# Mutating a nanobody against a 2'-5' RNA ligase

The target is a 2'-5' RNA ligase from the Terrabacteria group, or possibly one domain of it: MHGIVSLLPQPYYKEVESIWNKLEKEIGLTGVRVTPYPHFSWQIAESYDMDKLINVFEDIAVCTKPFEVKTTGIGLFTGKSPVVFIPVVKDVQLLKFHYSIWERLKQVGEDISDYYSPQSWVPHISLAYEDVTKENIGKVLKKLSFMDFSWSFEVDNISFIYEPNGQIGEVKYRIDFKR

The starting binder is a nanobody of 126 residues: QVQLQESGGGLVQAGGSLRLSCAASGSGFSFLYMGWYRQAPGKEREFVAGILRGGTTLYADSVKGRFTISRDNAKNTVYLQMNSLKPEDTAVYYCAVANYVNLSGGRIDPDDNNYWGQGTQVTVSS

The predicted pose of the binder on its target:
């Protein structure tokens, strides 16, 4: 599944990488490294028409100024393969931007994930993914629960992560928003 | 492995024209940005023109109205049509490509490019 994302700015890009390194070294978690770029996602799809996608990206980047978002705490998606993450606070500006780009991007993609639709979307930055188990989740939460995840940063880019099934994702395109 | 091959340089009289080409090979994916830069002896490499895959173009002030950038996405090739050439256009011209762009400066910084060509000499005689 490929992703339309925003990459985190410094210093939080390095903060997330540091947390990934700590979880790997101390607990052996590596599942999140399938997409080794700290980010949160606007849309996930099986494929995109790349020529049309780039036209949409160029238009978005020209018409959007960088804007602030906030994070708070940690969260858990439950199920057979839990996900531990940093939630991005879904304020009015973030929601409006997501609505404004969703239909345009959906029209150039195939098999769009509904979990990222504006109505279902829980914006998040993944810390642990795929390899969280009953045996290790307690250690993960013990390491993370007393850290500060109240961050404020600019969203300043739209990027495409090319991630064919069974492969490590690659940032294929990044366009910074025009200031 | 990505490789860039420039062609079309040479010697021309002032007022003349040249068309530069640069083909990118070794990538299954078209580059977001393709651009031209130039370096005269004793000078720093400078931005000349750039084009995004979607058709957005950028030009240095010194070449606006005289140079036209274009690209063929299917061939992964960028072109620079250089008209009304002047002796001060004499330089080695370099092709460059990138998948990261920031449009705020009206140009793409040389340091933002992923890959560079070897260069082609353009000499404009008076």

The site on the target joins a helix, carrying Met50, Asp51, Ile54, Asn55 and Glu58, to a strand that includes Lys172 through Asp176 and the loop beyond it. The nanobody's CDR2 loop faces the helix, CDR1 meets the strand around target Tyr173, and CDR3 pairs with that strand through backbone hydrogen bonds. Residues are numbered sequentially along each chain, not by an antibody scheme. All structures and changes in binding here are computed, and none has been checked by experiment.

1. What happens with Leu32 to Ile in CDR1, where the leucine rests on target Tyr173 and Ile175? The mutation is expected to help, and the variant becomes the running best. Ile32 touches target Ile54 and Ile175, so it may work by bridging helix and strand with nonpolar contacts. Elsewhere, binder Thr56 and Leu103 gain contacts around target Val62, while binder Ser30 loses a backbone hydrogen bond.

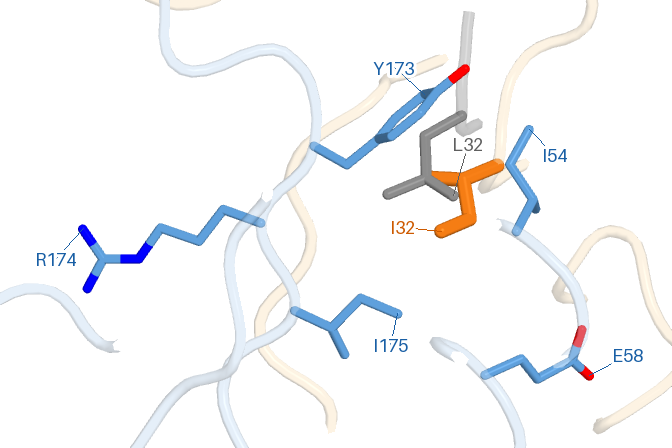
Leu32 to Ile, with the old side chain gray, the new one orange, and target residues including Ile54, Tyr173 and Ile175 blue. The close-ups each come from a single predicted structure, whose polar contacts are dashed; the text counts only contacts that most of the models share.

2. How does CDR3 respond to Val101 to Trp with Ser104 to Trp? The valine's backbone pairs with target Arg174 and Asp176, and the serine hydrogen-bonds to the backbone of target Arg179. This variant is predicted to bind far more weakly and is dropped. It has no reliable modelled position on the target. Two large rings may be too bulky for close strand pairing, though either could be responsible.

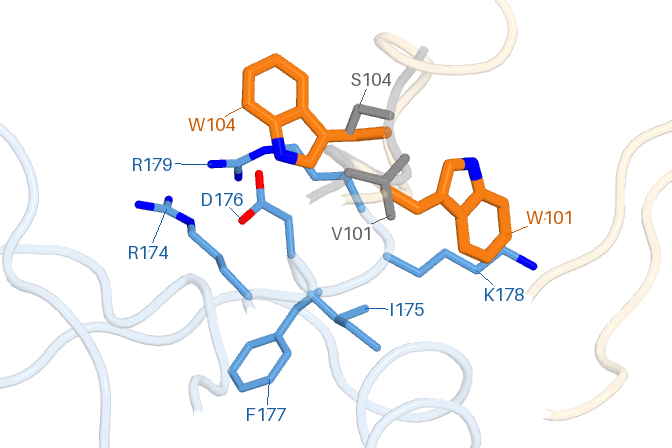
Val101 to Trp and Ser104 to Trp, beside target Arg174 through Arg179.

3. What about Ile32 to Trp, enlarging the side chain that lies against target Ile54 and Ile175? By the score it is far inferior, so isoleucine stays. The modelled complex is uncertain, but a plausible reading is that the space between helix and strand cannot hold an indole ring.

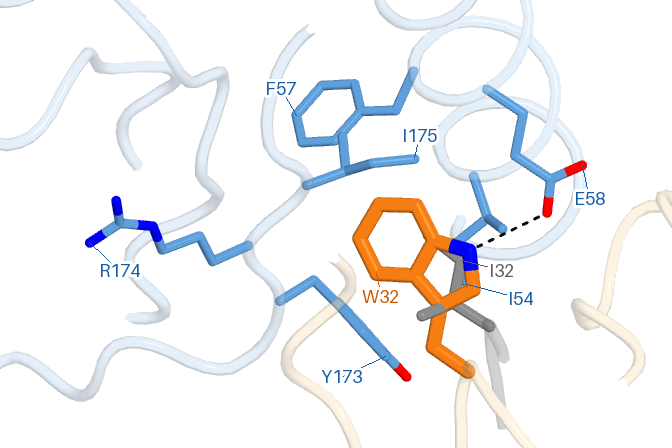
Ile32 to Trp among target Ile54, Phe57, Tyr173 and Ile175.

4. What follows from Gly54 to Ser in CDR2 with Tyr100 to Phe in CDR3? The glycine's backbone hydrogen-bonds to target Glu58, while the tyrosine lies on target Arg174 and Asp176 and hydrogen-bonds to the latter. The pair is expected to hurt and is not kept. Ser54 adds a bond to Glu58, but binder Thr56 loses its own. Phe100 touches target Val171, Tyr173 and Arg174 and leaves Asp176, which also loses its backbone bond to binder Leu103. The missing tyrosine hydroxyl may matter, although this variant cannot separate the two mutations.

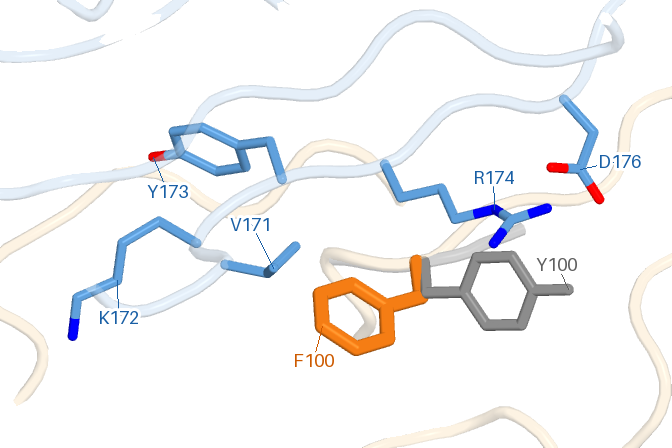
Tyr100 to Phe near target Val171, Tyr173, Arg174 and Asp176.

5. How do Tyr100 to Glu and Asn102 to Met fare together? Both original CDR3 residues touch and hydrogen-bond to target Asp176, and the tyrosine also contacts target Arg174. Predicted binding is far weaker, and the running best stands. No dependable pose emerges. Glutamate could attract Arg174, but repulsion from Asp176 and the replacement of two of its partners may outweigh that.

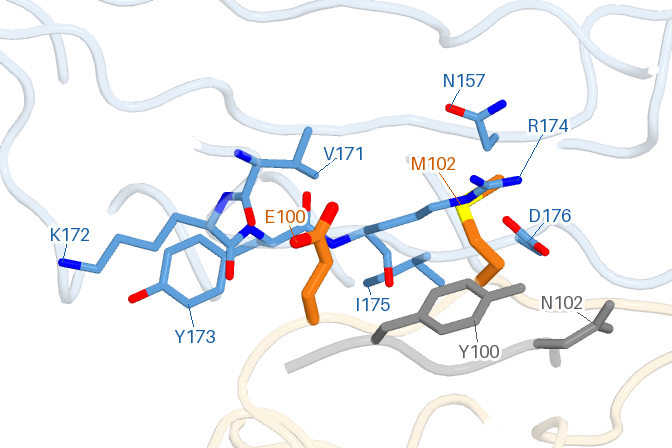
Tyr100 to Glu and Asn102 to Met, laid onto the earlier design's pose, near target Arg174 and Asp176.

6. And the opposite charge, Tyr100 to Lys, combined with Gly55 to Tyr in CDR2? Tyr100 sits on target Arg174 and Asp176, and the Gly55 backbone bonds to target Glu58. This variant is expected to hurt greatly and is set aside. Its placement is too uncertain to read contacts from. Lysine may be unwelcome beside Arg174, or CDR2 may need the flexibility of glycine.

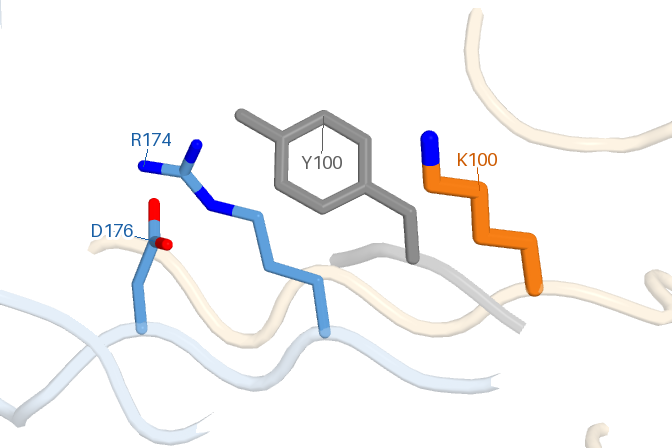
Tyr100 to Lys with target Arg174 and Asp176.

7. What does Arg53 to Tyr do in CDR2, where the arginine forms a salt bridge with target Asp51 and touches target Ile54? The variant is predicted to bind more tightly and becomes the running best, retaining Ile32. Tyr53 hydrogen-bonds to Asp51 and lies against target Asp51, Ile54 and Asn55. In CDR1, Phe29 now reaches target Met50, and Ser30 bonds to target Asp51 and Tyr173. A ring that covers more of the helix while keeping a polar link probably repays the lost salt bridge.

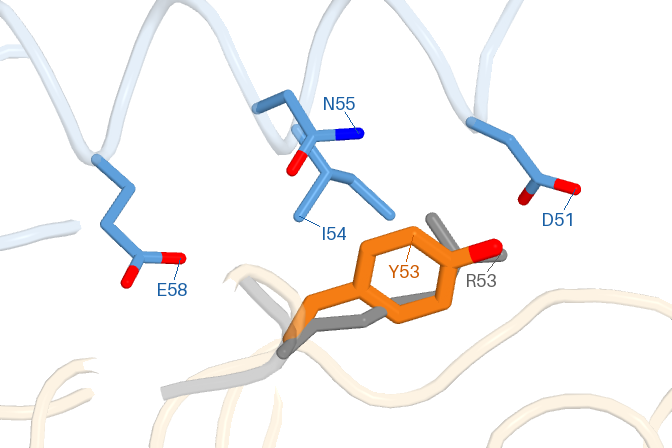
Arg53 to Tyr against target Asp51, Ile54, Asn55 and Glu58.

8. What comes of Tyr53 to His with Val101 to Gln? The tyrosine covers target Asp51, Ile54 and Asn55, and the valine touches target Ile175 while its backbone pairs with the strand. The result is inferior by the score, and neither mutation is kept. His53 hydrogen-bonds to target Asp51, Asn55 and, through its backbone, Glu58. Gln101 keeps the pairing but leaves Ile175. Binder Ile32 also loses target Ile54, and binder Gly55 and Thr56 lose backbone bonds to Glu58. Reduced nonpolar packing is a possible cause, traceable to either mutation.

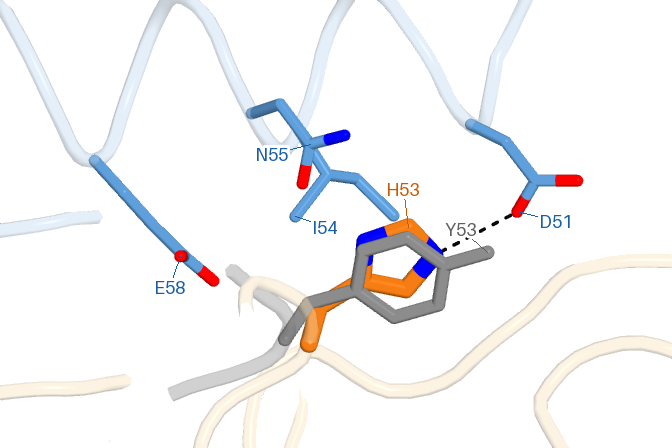
Tyr53 to His beside target Asp51, Ile54, Asn55 and Glu58.

9. What does Gly54 to Ser do alone, at a binder position whose backbone bonds to target Glu58? Predicted binding is about the same, so the running best keeps glycine. Serine adds a side-chain bond to Glu58, but binder Gly55 and Thr56 lose theirs to that residue, which looks like an even trade. This points toward Tyr100 to Phe as the liability in variant 4, although that variant still had Arg53.

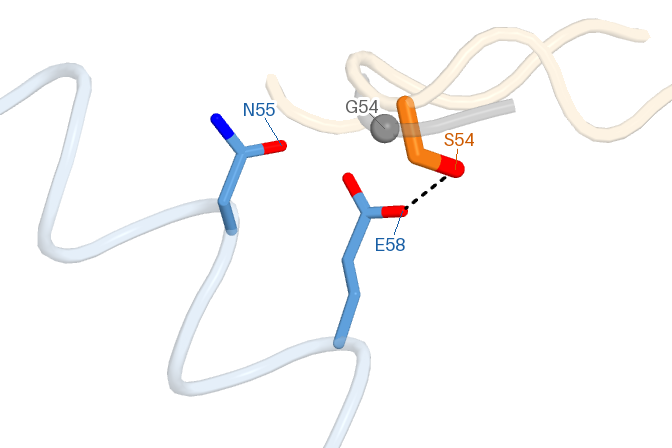
Gly54 to Ser near target Asn55 and Glu58.

10. How does CDR3 take Asn99 to Leu with Arg107 to Tyr? Asn99 touches target Tyr173 and pairs its backbone with target Arg174, whereas Arg107 has no lasting contact with the target. The variant is far inferior by the score and is discarded. Leu99 keeps both contacts and adds target Lys172, and Tyr107 remains unengaged. Binder Gly55 loses its bond to target Glu58, and binder Leu103 leaves target Ala61 and Val62. These modest changes do not explain so large a drop.

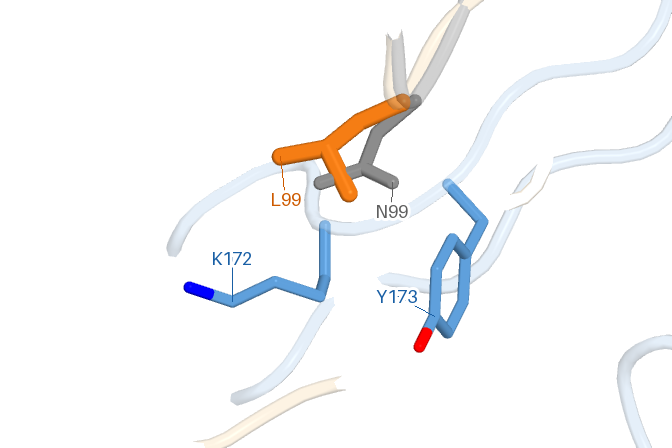
Asn99 to Leu with target Lys172 and Tyr173.

11. What about Ile32 to Met, given that the isoleucine now touches target Ile54, Tyr173 and Ile175? The score leaves the two about level, and Ile32 remains. Methionine keeps those contacts and reaches target Phe57, while binder Leu103 loses contact with target Ile175, Asp176 and Lys178. A flexible nonpolar chain seems to fit, with its gain perhaps offset in CDR3.

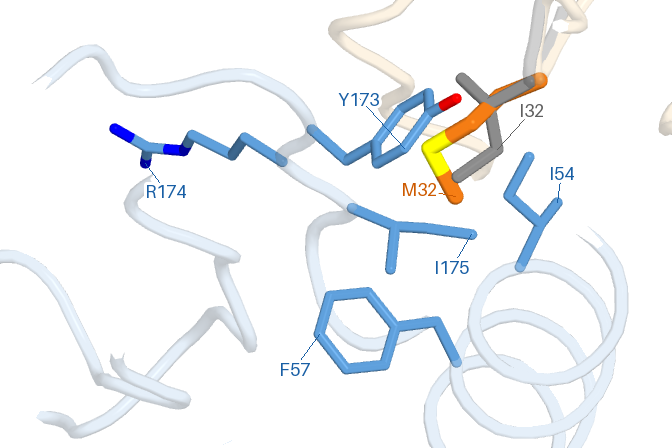
Ile32 to Met among target Ile54, Phe57, Tyr173 and Ile175.

12. Does Leu103 to Phe alter the picture? This CDR3 leucine contacts target Ala61, Val62, Ile175 and Lys178, and its backbone bonds to target Asp176. The mutation is expected to make little difference and is not adopted. Phe103 lies on Ile175, Asp176 and Lys178, giving up Ala61, Val62 and the backbone bond. The broad face of the ring may compensate.

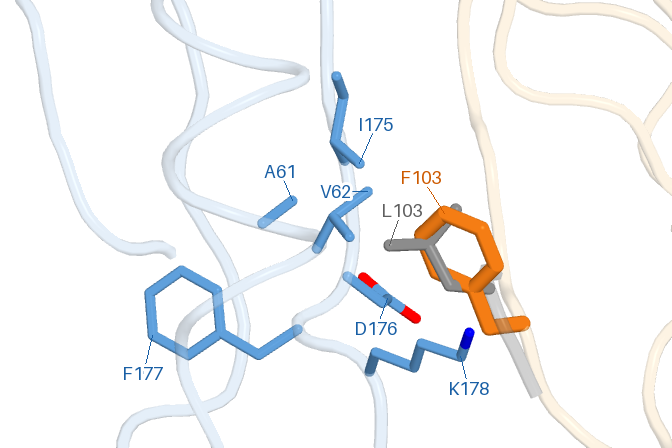
Leu103 to Phe near target Ala61, Val62, Ile175 and Lys178.

13. And Leu103 to Tyr, replacing the same leucine between target Val62 and the strand? This variant is predicted to bind more weakly, so leucine stays. Tyr103 touches target Val62, Ile175 and Lys178 without the backbone bond, and binder Gly55 and Thr56 lose their bonds to target Glu58. Since phenylalanine is tolerated, the added hydroxyl is the likely difficulty, perhaps by disturbing CDR2.

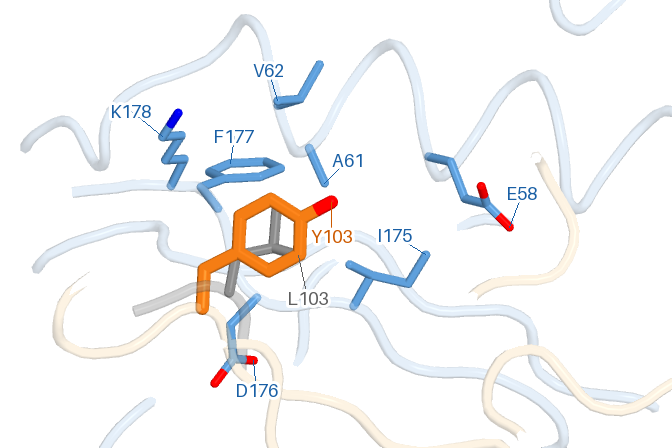
Leu103 to Tyr near target Glu58, Val62, Ile175 and Lys178.

14. What results from Ser30 to Pro in CDR1 with Asn102 to Ser in CDR3? Ser30 hydrogen-bonds to target Asp51 and, by its backbone, to target Tyr173, while Asn102 rests on target Asp176. Predicted binding is essentially unchanged, as is the running best. Pro30 keeps the backbone bond and trades Asp51 for packing against target Ile54, while Ser102 only grazes Asp176. The mutations may each be neutral, or they may cancel.

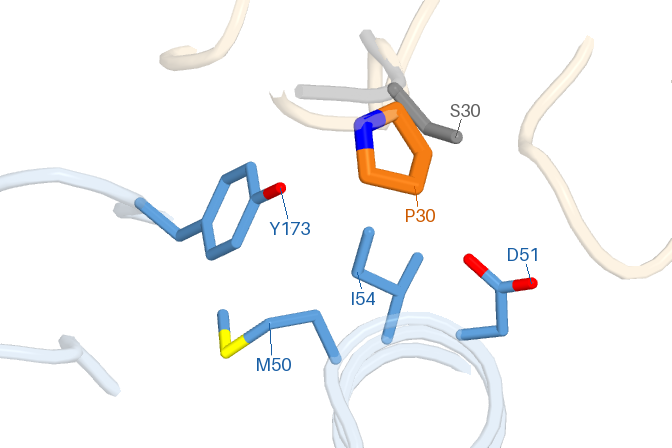
Ser30 to Pro with target Met50, Asp51, Ile54 and Tyr173.

15. Suppose Ser30 to Pro comes with Ser104 to Asp instead? Ser30 bonds to target Asp51 and Tyr173, and Ser104 to the backbone of target Arg179. The variant roughly ties by the score and is not carried forward. Pro30 again meets target Ile54, and Asp104 keeps the Arg179 bond, but binder Leu103 loses its backbone bond to target Asp176. Gains and losses appear to balance.

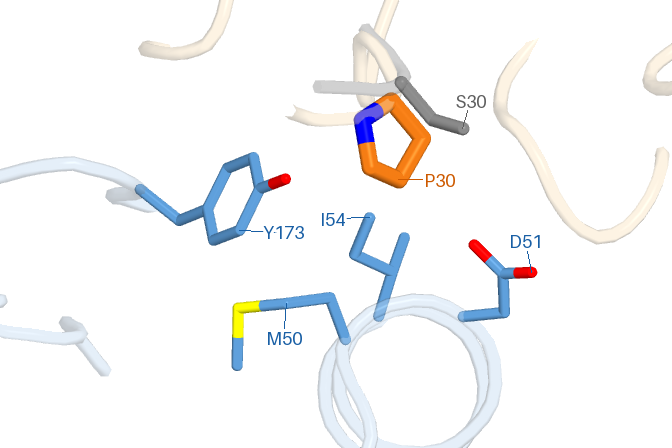
Ser30 to Pro in this variant, beside target Met50, Asp51, Ile54 and Tyr173.

16. What does Ile32 to Arg do where the isoleucine meets target Ile54, Tyr173 and Ile175? It is expected to hurt badly and is dropped. The nanobody cannot be placed with confidence. Burying a charge among these largely nonpolar side chains would probably cost arginine its surrounding water with little in return.

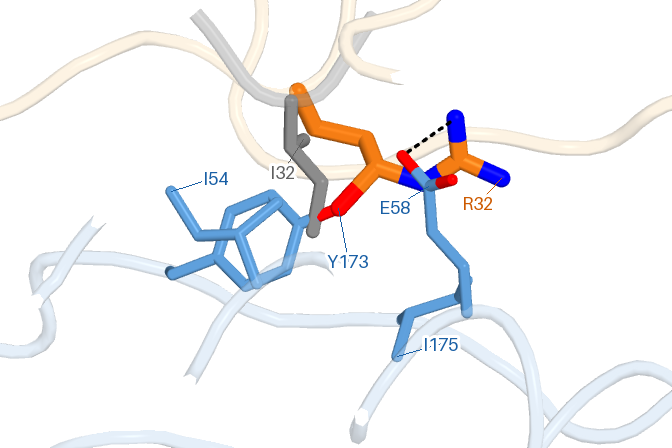
Ile32 to Arg near target Ile54, Glu58, Tyr173 and Ile175.

17. How does Asn99 to Thr compare, where the asparagine touches target Tyr173 and pairs with the backbone of target Arg174? It is predicted to bind about as tightly, and Asn99 stays. Threonine preserves both contacts and adds a hydrogen bond to the backbone of target Lys172. That bond may simply replace one to water, yielding little net gain.

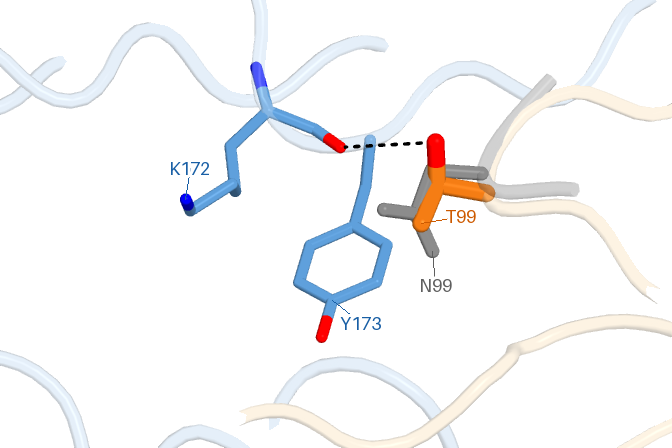
Asn99 to Thr with target Lys172 and Tyr173.

18. What happens when Ser30 to Pro joins Gly54 to Ser? Binder Ser30 bonds to target Asp51 and Tyr173, and the backbone of binder Gly54 to target Glu58. The pair is superior by the score and becomes the running best. Pro30 contacts target Met50 as well as Ile54 and keeps the Tyr173 bond, while Ser54 holds Glu58 by both backbone and side chain. Binder Tyr53 leaves target Asn55, and binder Gly55 and Thr56 lose their backbone bonds to Glu58. Neither mutation brings a gain in earlier variants, so the benefit may depend on their combination, though proline is never tested alone.

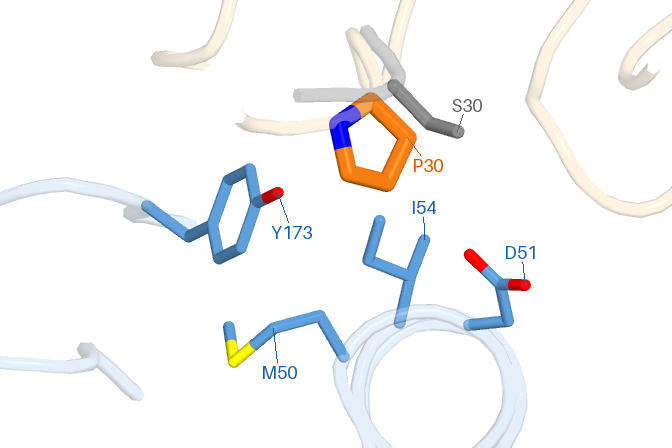
Ser30 to Pro against target Met50, Asp51, Ile54 and Tyr173.

The best design overall carries Ser30 to Pro, Leu32 to Ile, Arg53 to Tyr and Gly54 to Ser. It is predicted to bind far more tightly than the starting nanobody, and its interface is modelled with confidence.

Its sequence is: QVQLQESGGGLVQAGGSLRLSCAASGSGFPFIYMGWYRQAPGKEREFVAGILYSGTTLYADSVKGRFTISRDNAKNTVYLQMNSLKPEDTAVYYCAVANYVNLSGGRIDPDDNNYWGQGTQVTVSS

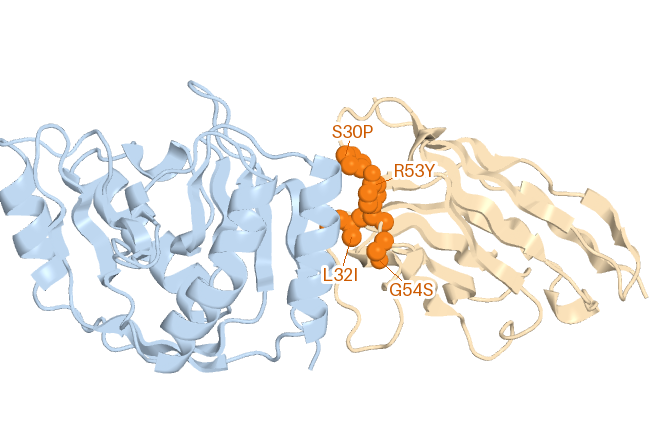
The whole final complex, with the target pale blue, the binder pale orange, and side chains that differ from the start as orange spheres.

Against this target, the predictions favor a binder that holds helix and strand together. In CDR1 they favor nonpolar side chains: Phe29 on target Met50, Tyr162 and Lys172, Pro30 on target Met50 and Ile54, and isoleucine or methionine at position 32 among target Ile54, Tyr173 and Ile175. In CDR2 they prefer tyrosine over arginine at position 53, where it packs on the helix and bonds to target Asp51. A small polar serine at binder position 54, facing target Glu58, is favored in company with Pro30.

In CDR3, the predictions favor preserving the strand pairing, with a small polar residue at position 99, a compact valine at 101 against target Ile175, and a tyrosine at 100 whose hydroxyl can reach target Asp176. Positions 102 to 104 allow some substitutions, including phenylalanine at 103. The mutations to avoid are tryptophan or arginine at 32 and tyrosine at 103. Charges at 100, tryptophans at 101 and 104, and Leu99 with Tyr107 are also disfavored, though that evidence comes only from paired mutations. An extra hydrogen bond alone is not enough to improve predicted binding.